The target was small ribosomal subunit protein uS10.

Target sequence: MKLRIFFKSFDKQKINFISQNLRKFLITKNYSVSGIIALPIKIKKFCVLRSPHVNKDSREHLEIRSYKQFMDVTTESLAIFNALLNFQIPAEVASSIKIL

Starting nanobody (VHH), numbered sequentially along the chain: QVQLQESGGGLVQAGGSLRLSCAASGRTSSISLTGWYRQAPGKEREFVATINRRGIAVYADSVKGRFTISRDNAKNTVYLQMNSLKPEDTAVYYCAALVGRDDGWLSFDEGEYDYWGQGTQVTVSS

Predicted starting complex, target first:
Amino acid sequence: MKLRIFFKSFDKQKINFISQNLRKFLITKNYSVSGIIALPIKIKKFCVLRSPHVNKDSREHLEIRSYKQFMDVTTESLAIFNALLNFQIPAEVASSIKIL
Amino acid sequence: QVQLQESGGGLVQAGGSLRLSCAASGRTSSISLTGWYRQAPGKEREFVATINRRGIAVYADSVKGRFTISRDNAKNTVYLQMNSLKPEDTAVYYCAALVGRDDGWLSFDEGEYDYWGQGTQVTVSS
């Protein structure tokens, strides 16, 4: 079977670190792992006032960047799921799995 | 919209068994993944088990071999059979559902689940 593992984060440095470390971990356990693919960055923009008494010229424009990456694993063993569950991923990185 | 209702919690002696039920109603055909989480007093909520539409089940190491997750599609109900219960299994057990994904979707991240039940208390006495 083939799995696609997805990573999402607002922190570019952490998503890169976690995805690369998981890939290395799985290779060490003799899984067949693809390279890491970075998906297009998702940007959400919004406008806020800096102070309740300021005029319209004091508005700030903010953006939030969402980073997504994936990699593929080919295996016939269900042990892959417990390996993924036990790999410690920090709260700043969300992960999910699609069985292809 | 999906509503989840847990049942089957209670007080049991160590070594005993309980079966929790998670009955789904509403747009139940949209459910891709159903999972169980638990929260002991003073601790963070933790993953217990999950099952997707393809019947792939994954268990936390602390419950593997003792707990079995299963699905009855005719009743729109997911069960958690808990055997060989230990005092450390004492917690509120929550059912959660993720909707709108394909049949092979899995996630262990509680933040990815869209709907949650109210929880059912499981207490294991020594």
């Amino acid at each position: 079977m083939k799995l696609r593992i997805f990573f999402k984060s607002f922190d570019k440095q952490k998503i890169n670190f976690i995805s690369q470390n998981l890939r290395k971990f799985l290779i060490t356990k003799n899984y067949s792992v693809s390279g890491i693919i970075a998906l297009p960055i998702k940007i959400k923009k919004f406008c806020v006032l800096r102070s309740p008494h300021v005029n319209k010229d004091s508005r700030e424009h903010l953006e939030i960047r969402s980073y997504k990456q994936f990699m593929d694993v080919t295996t016939e063993s269900l042990a892959i799921f417990n390996a993924l569950l036990n790999f410690q991923i920090p709260a700043e990185v969300a992960s999910s799995i699609k069985i292809l | 919209q999906v509503q989840l209702q847990e049942s089957g919690g209670g007080l049991v002696q160590a070594g005993g068994s309980l079966r929790l039920s998670c009955a789904a109603s509403g747009r139940t055909s949209s459910i891709s993944l159903t999972g169980w989480y638990r929260q002991a007093p003073g601790k963070e909520r933790e993953f217990v088990a999950t099952i997707n539409r393809r019947g792939i089940a994954v268990y936390a190491d602390s419950v593997k071999g003792r707990f079995t997750i299963s699905r009855d599609n005719a009743k729109n109900t997911v069960y958690l059979q808990m055997n060989s219960l230990k005092p450390e299994d004492t917690a509120v057990y929550y059912c959660a559902a993720l909707v709108g994904r394909d049949d092979g979707w899995l996630s262990f991240d509680e933040g990815e689940y869209d709907y949650w039940g109210q929880g059912t208390q499981v207490t294991v006495s020594s």

Every structure and binding effect described here was predicted by computation, not measured.

## Variant 1: p.Asp102Ile

Applied to the starting nanobody, the first parent, p.Asp102Ile yielded a far looser predicted binder. Asp102 in CDR3 had rested against target Lys98 and formed a salt bridge with it. Isoleucine has no charge to offer that lysine, which may be why the variant could not be placed reliably on the target.

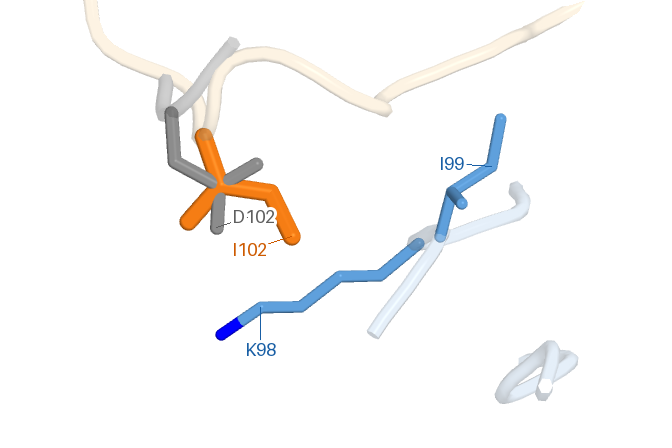
Close-up of p.Asp102Ile laid onto the parent's pose, with the old side chain gray, the new one orange, and target Lys98 and Ile99 blue. The close-ups each come from a single predicted structure, whose polar contacts are dashed; the discussion ignores those that don't recur across predictions.

## Variant 2: p.Glu112Thr

In terms of predicted binding, p.Glu112Thr was neither a gain nor a loss, and the parent stayed. Glu112 in CDR3 had only grazed target Lys8 and Ala94, and threonine made no lasting contact. This acidic side chain apparently contributed little.

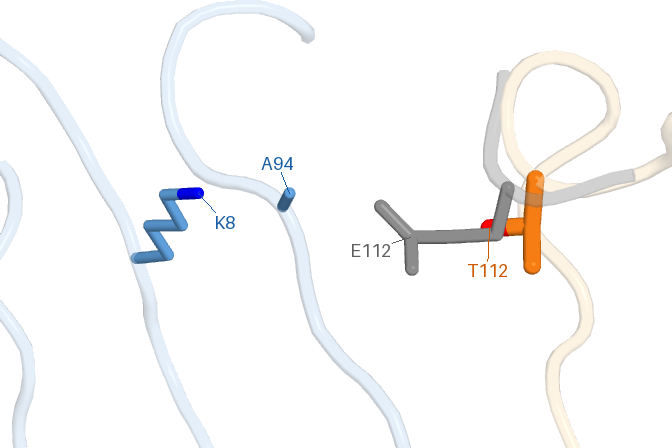
The p.Glu112Thr swap beside target Lys8 and Ala94.

## Variant 3: p.Asp102Trp

The p.Asp102Trp swap sharply reduced predicted affinity. It removed the charge that paired with target Lys98, and no dependable binding mode emerged. An aromatic ring can lie along a lysine, but here that seemed no substitute for the salt bridge.

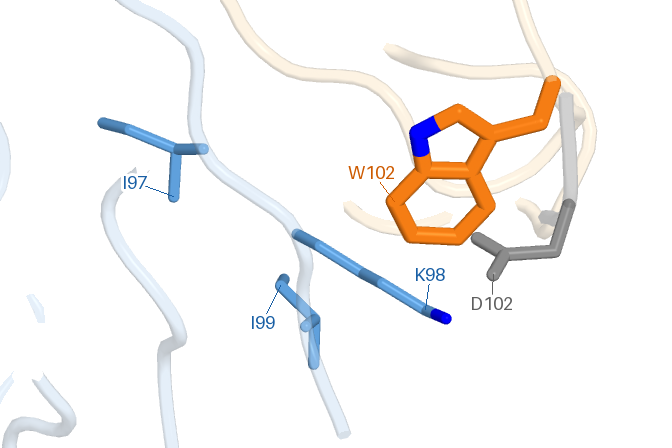
The p.Asp102Trp swap with target Ile97, Lys98 and Ile99.

## Variant 4: p.Val58Ile

After p.Val58Ile, computed affinity was much lower. Val58 in CDR2 had sat against Phe81 on a target helix. Isoleucine is similarly hydrophobic and only one carbon larger, so the result suggested a tight space, although the modelled complex was too uncertain to show a clash.

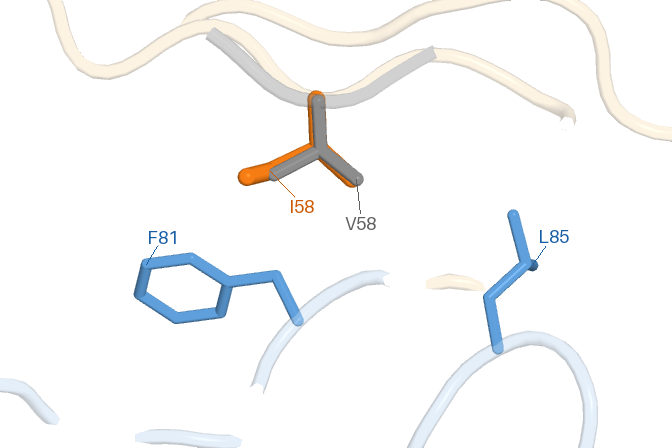
The p.Val58Ile swap near target Phe81 and Leu85.

## Variant 5: p.Val58Tyr

Introduced into the parent, p.Val58Tyr was a major setback for predicted binding. A ring might have stacked on target Phe81 where valine had rested, but no convincing complex formed. With both larger residues faring badly, limited room was the simplest inference.

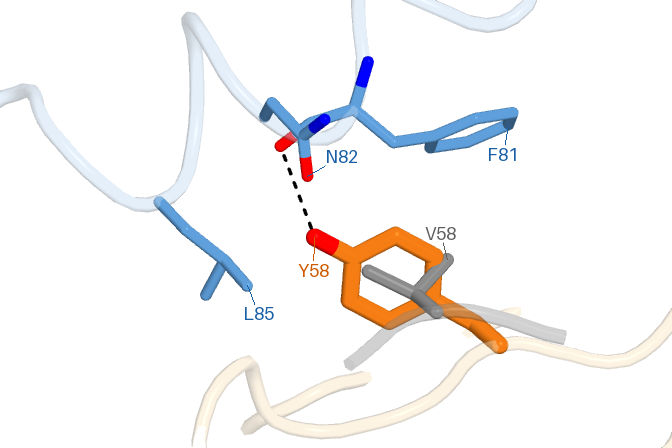
The p.Val58Tyr swap with target Phe81, Asn82 and Leu85.

## Variant 6: p.Leu106Val

With p.Leu106Val, modelled binding came out stronger than for the parent. Leu106 in CDR3 had touched target Phe81 and Ile99 while making a backbone-to-backbone hydrogen bond with Ile97. Valine kept that bond and the Phe81 contact but let go of Ile99.

Elsewhere, binder Phe108 gained contact with target Phe81, and binder Asp102 stopped packing against Lys98 while keeping the salt bridge. The shorter side chain may have let Phe108 settle in, and beta-branched valine also suits a backbone paired with a strand. This variant became the parent.

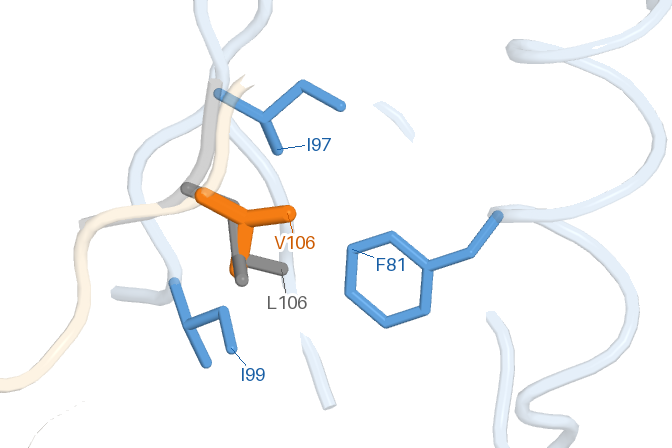
The p.Leu106Val swap among target Phe81, Ile97 and Ile99.

## Variant 7: p.Trp105Ile

Applied to the new parent, p.Trp105Ile yielded a looser predicted binder. Trp105 in CDR3 had covered Phe6, Ser96 and Lys98 on the target's strands, whereas isoleucine only brushed Ser96, Ile97 and Lys98. Hydrophobicity without the broad ring was apparently not enough.

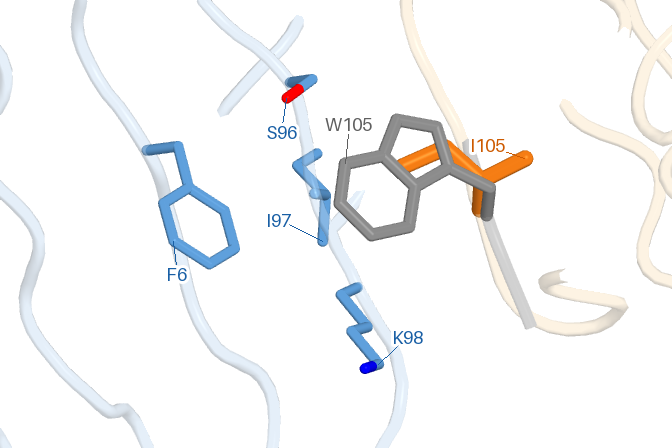
The p.Trp105Ile swap with target Phe6, Ser96, Ile97 and Lys98.

## Variant 8: p.Ser107Ala

For predicted binding, p.Ser107Ala was a step backward from the parent. Ser107 in CDR3 had hydrogen-bonded to the backbone of target Ser95 and leaned on Ser96, while alanine kept only a faint touch on Ser96. Binder Asp102 regained its packing against target Lys98, but that seemingly did not cover the loss of the hydroxyl.

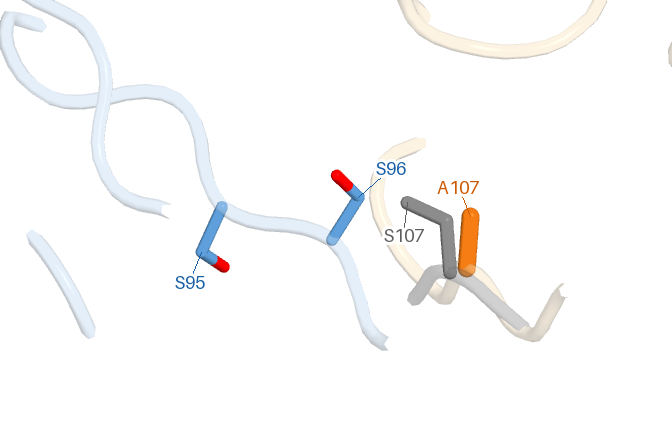
The p.Ser107Ala swap beside target Ser95 and Ser96.

## Variant 9: p.Val106Tyr

The p.Val106Tyr swap greatly reduced computed affinity. Valine had fitted against target Phe81 with its backbone bonded to Ile97, but tyrosine gave no trustworthy arrangement. The order of valine, then leucine, then tyrosine suggested a preference for a compact side chain.

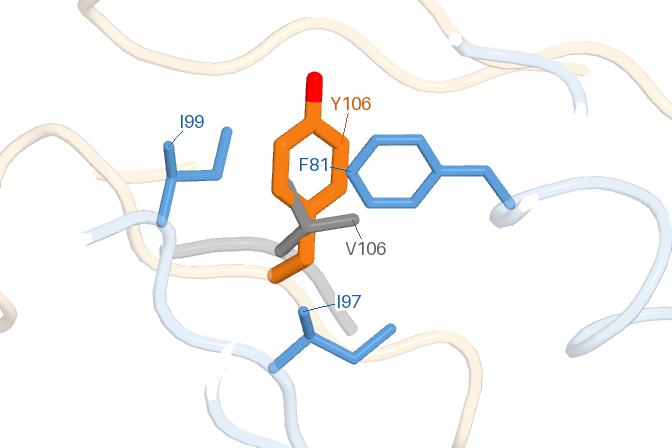
The p.Val106Tyr swap with target Phe81, Ile97 and Ile99.

## Variant 10: p.Asp102Phe

After p.Asp102Phe, expected affinity was far lower. The salt bridge to target Lys98 was no longer possible, and the nanobody's placement became uncertain. Isoleucine, tryptophan and phenylalanine all removed the charge and added bulk, so either change could have been responsible.

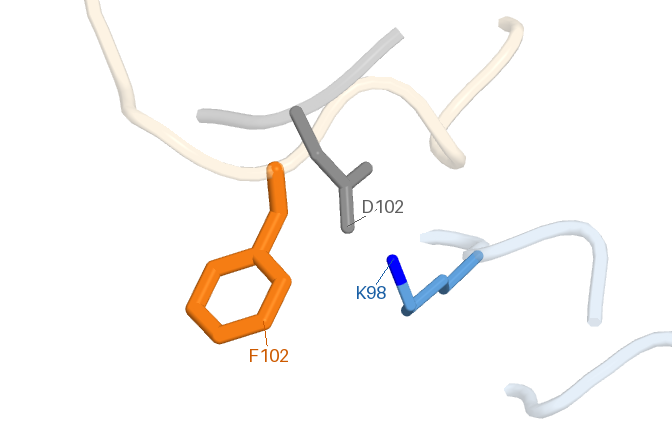
The p.Asp102Phe swap laid onto the parent's pose, with target Lys98.

## Variant 11: p.Trp105Lys

Introducing p.Trp105Lys was a severe setback for modelled binding. Lysine held on to target Ser96 but lost the ring's contacts with Phe6 and Lys98. Binder Arg54 also stopped packing against target Ile99, while binder Asp102 again lay against Lys98. Beyond the lost surface, a positive charge near Lys98 may explain why this fared worse than isoleucine.

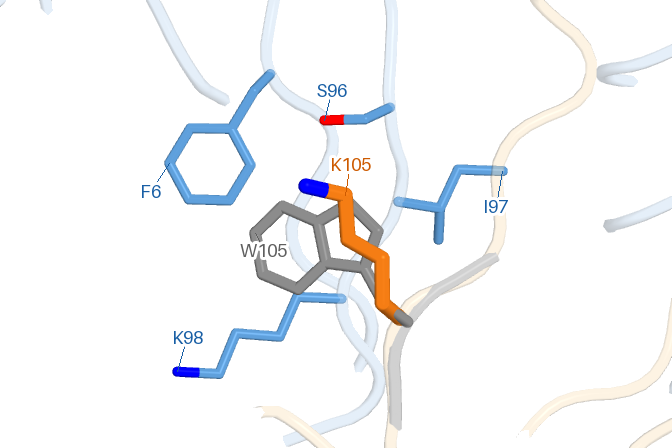
The p.Trp105Lys swap near target Phe6, Ser96, Ile97 and Lys98.

## Variant 12: p.Ile56Val

With p.Ile56Val, predicted binding came out about equal to the parent's. Either residue at this CDR2 position reached target Phe81 and Ile99, so the extra carbon looked dispensable. The swap was not carried forward.

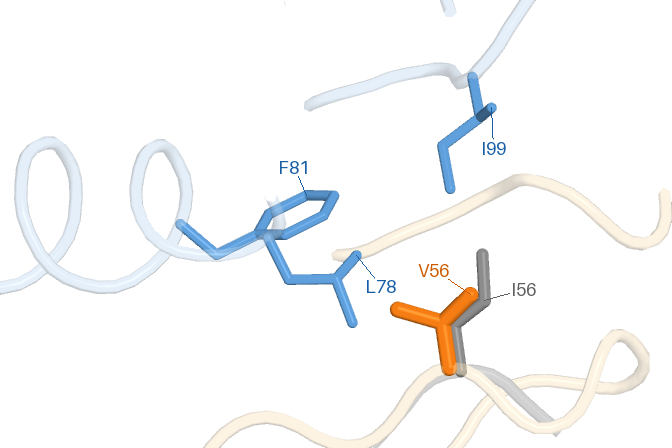
The p.Ile56Val swap with target Leu78, Phe81 and Ile99.

## Variant 13: p.Trp105Tyr

Applying p.Trp105Tyr yielded a much looser binder in the prediction. Tryptophan's contacts with target Phe6, Ser96 and Lys98 gave way to a complex too uncertain to interpret. Since even another aromatic fell short, the size and shape of the indole probably mattered.

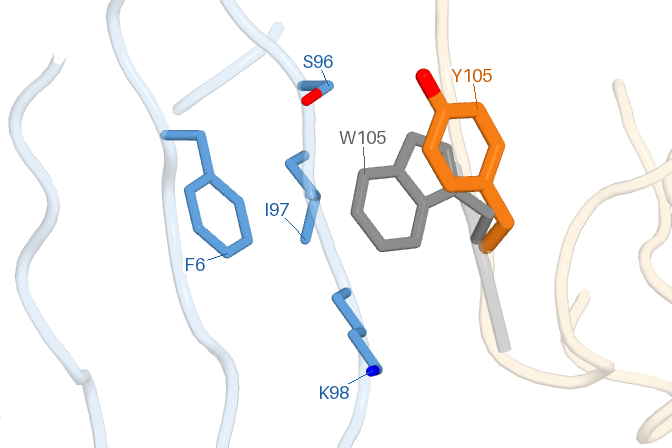
The p.Trp105Tyr swap beside target Phe6, Ser96, Ile97 and Lys98.

## Variant 14: p.Asp109Gln

In terms of computed binding, p.Asp109Gln was an improvement over the parent. Asp109 in CDR3 had merely skimmed target Val93, Ala94 and Ser95. Glutamine hydrogen-bonded to the backbone of Pro90, Val93 and Ser95 and lay against Ala94 and Ser95, where a target loop runs into a strand.

Glutamine reaches farther than aspartate, and its amide can donate hydrogen bonds to backbone carbonyls, which a carboxylate cannot. That plausibly explained the gain. The parent now carried p.Leu106Val/p.Asp109Gln.

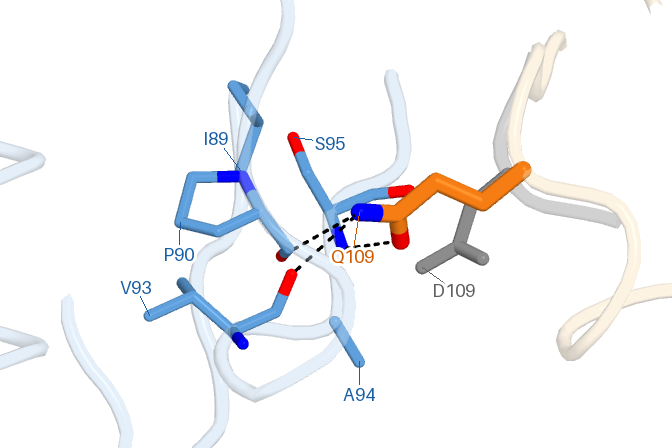
The p.Asp109Gln swap with target Ile89, Pro90, Val93, Ala94 and Ser95.

## Variant 15: p.Ser107Ala

On this parent, p.Ser107Ala enhanced predicted affinity. As before, serine's hydrogen bond to the backbone of target Ser95 disappeared and alanine only grazed Ser96, so these contacts did not explain the gain.

The only sequence difference from variant 8, where the same swap had hurt, was binder Gln109. With glutamine also bonding to the Ser95 backbone, the hydroxyl may have become redundant and no longer worth the cost of shedding its water. The swap was kept.

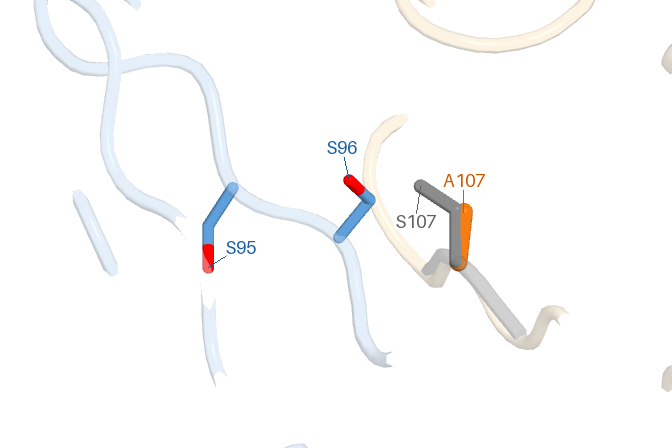
The p.Ser107Ala swap next to target Ser95 and Ser96.

## Variant 16: p.Ile56Trp

After p.Ile56Trp, modelled affinity was much lower. In this parent, Ile56 had only lightly touched target Leu78, Phe81 and Ile99, whereas tryptophan pressed against these and Met1. The added contact did not account for the loss, though the bulky ring may have strained the fit elsewhere.

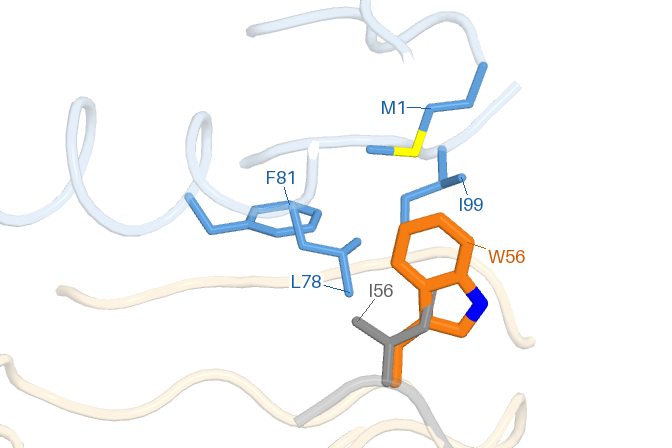
The p.Ile56Trp swap among target Met1, Leu78, Phe81 and Ile99.

## Variant 17: p.Phe108Trp

Introduced into the parent, p.Phe108Trp was a large setback for predicted binding. Phe108 in CDR3 had nestled between the target's helical Phe81, Leu84 and Leu85 and its strand residue Ile97. The tryptophan variant could not be positioned with confidence, perhaps because that hydrophobic pocket had no room for a second ring.

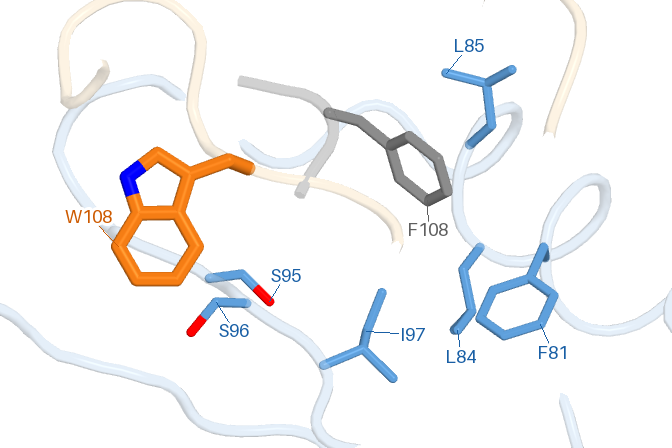
The p.Phe108Trp swap laid onto the parent's pose, with target Phe81, Leu84, Leu85 and Ser95 to Ile97.

## The final design and what the target favored

The best design carried p.Leu106Val/p.Ser107Ala/p.Asp109Gln. It was predicted to bind far better than the starting nanobody, with a confidently modelled interface.

Final sequence: QVQLQESGGGLVQAGGSLRLSCAASGRTSSISLTGWYRQAPGKEREFVATINRRGIAVYADSVKGRFTISRDNAKNTVYLQMNSLKPEDTAVYYCAALVGRDDGWVAFQEGEYDYWGQGTQVTVSS

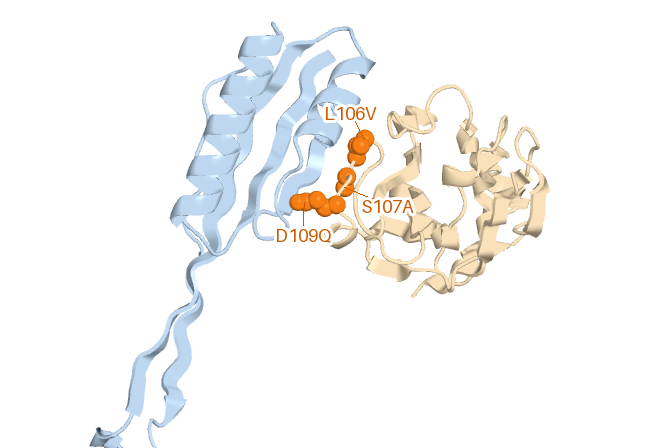
The whole final complex, with the target pale blue, the binder pale orange and the side chains that differ from the start as orange spheres.

The predictions favored a CDR3 running along the target's strand, with binder Gly104 and Val106 paired to the backbones of target Ile99 and Ile97. Around that pairing, they preferred aspartate at 102 for target Lys98, tryptophan at 105 across the strand surface, compact valine at 106 against Phe81, and phenylalanine at 108 between helix and strand. Glutamine at 109 bonded to the backbone of target Ile89, Pro90, Val93 and Ser95, and alanine at 107 was favored only once that glutamine was present.

On the target's helix, the preferred partner for Phe81 was the binder's small Val58. Binder Phe47 met target Leu85, while binder Tyr59, Asp61 and Lys64 hydrogen-bonded to target Asn82, with Asp61 also reaching Asn86, though none of these four was varied.

The predictions argued against larger side chains at binder positions 56, 58, 106 and 108, hydrophobic replacements for Asp102, and giving up the indole at 105. Valine at 56 and threonine at 112 were tolerated but brought no predicted benefit.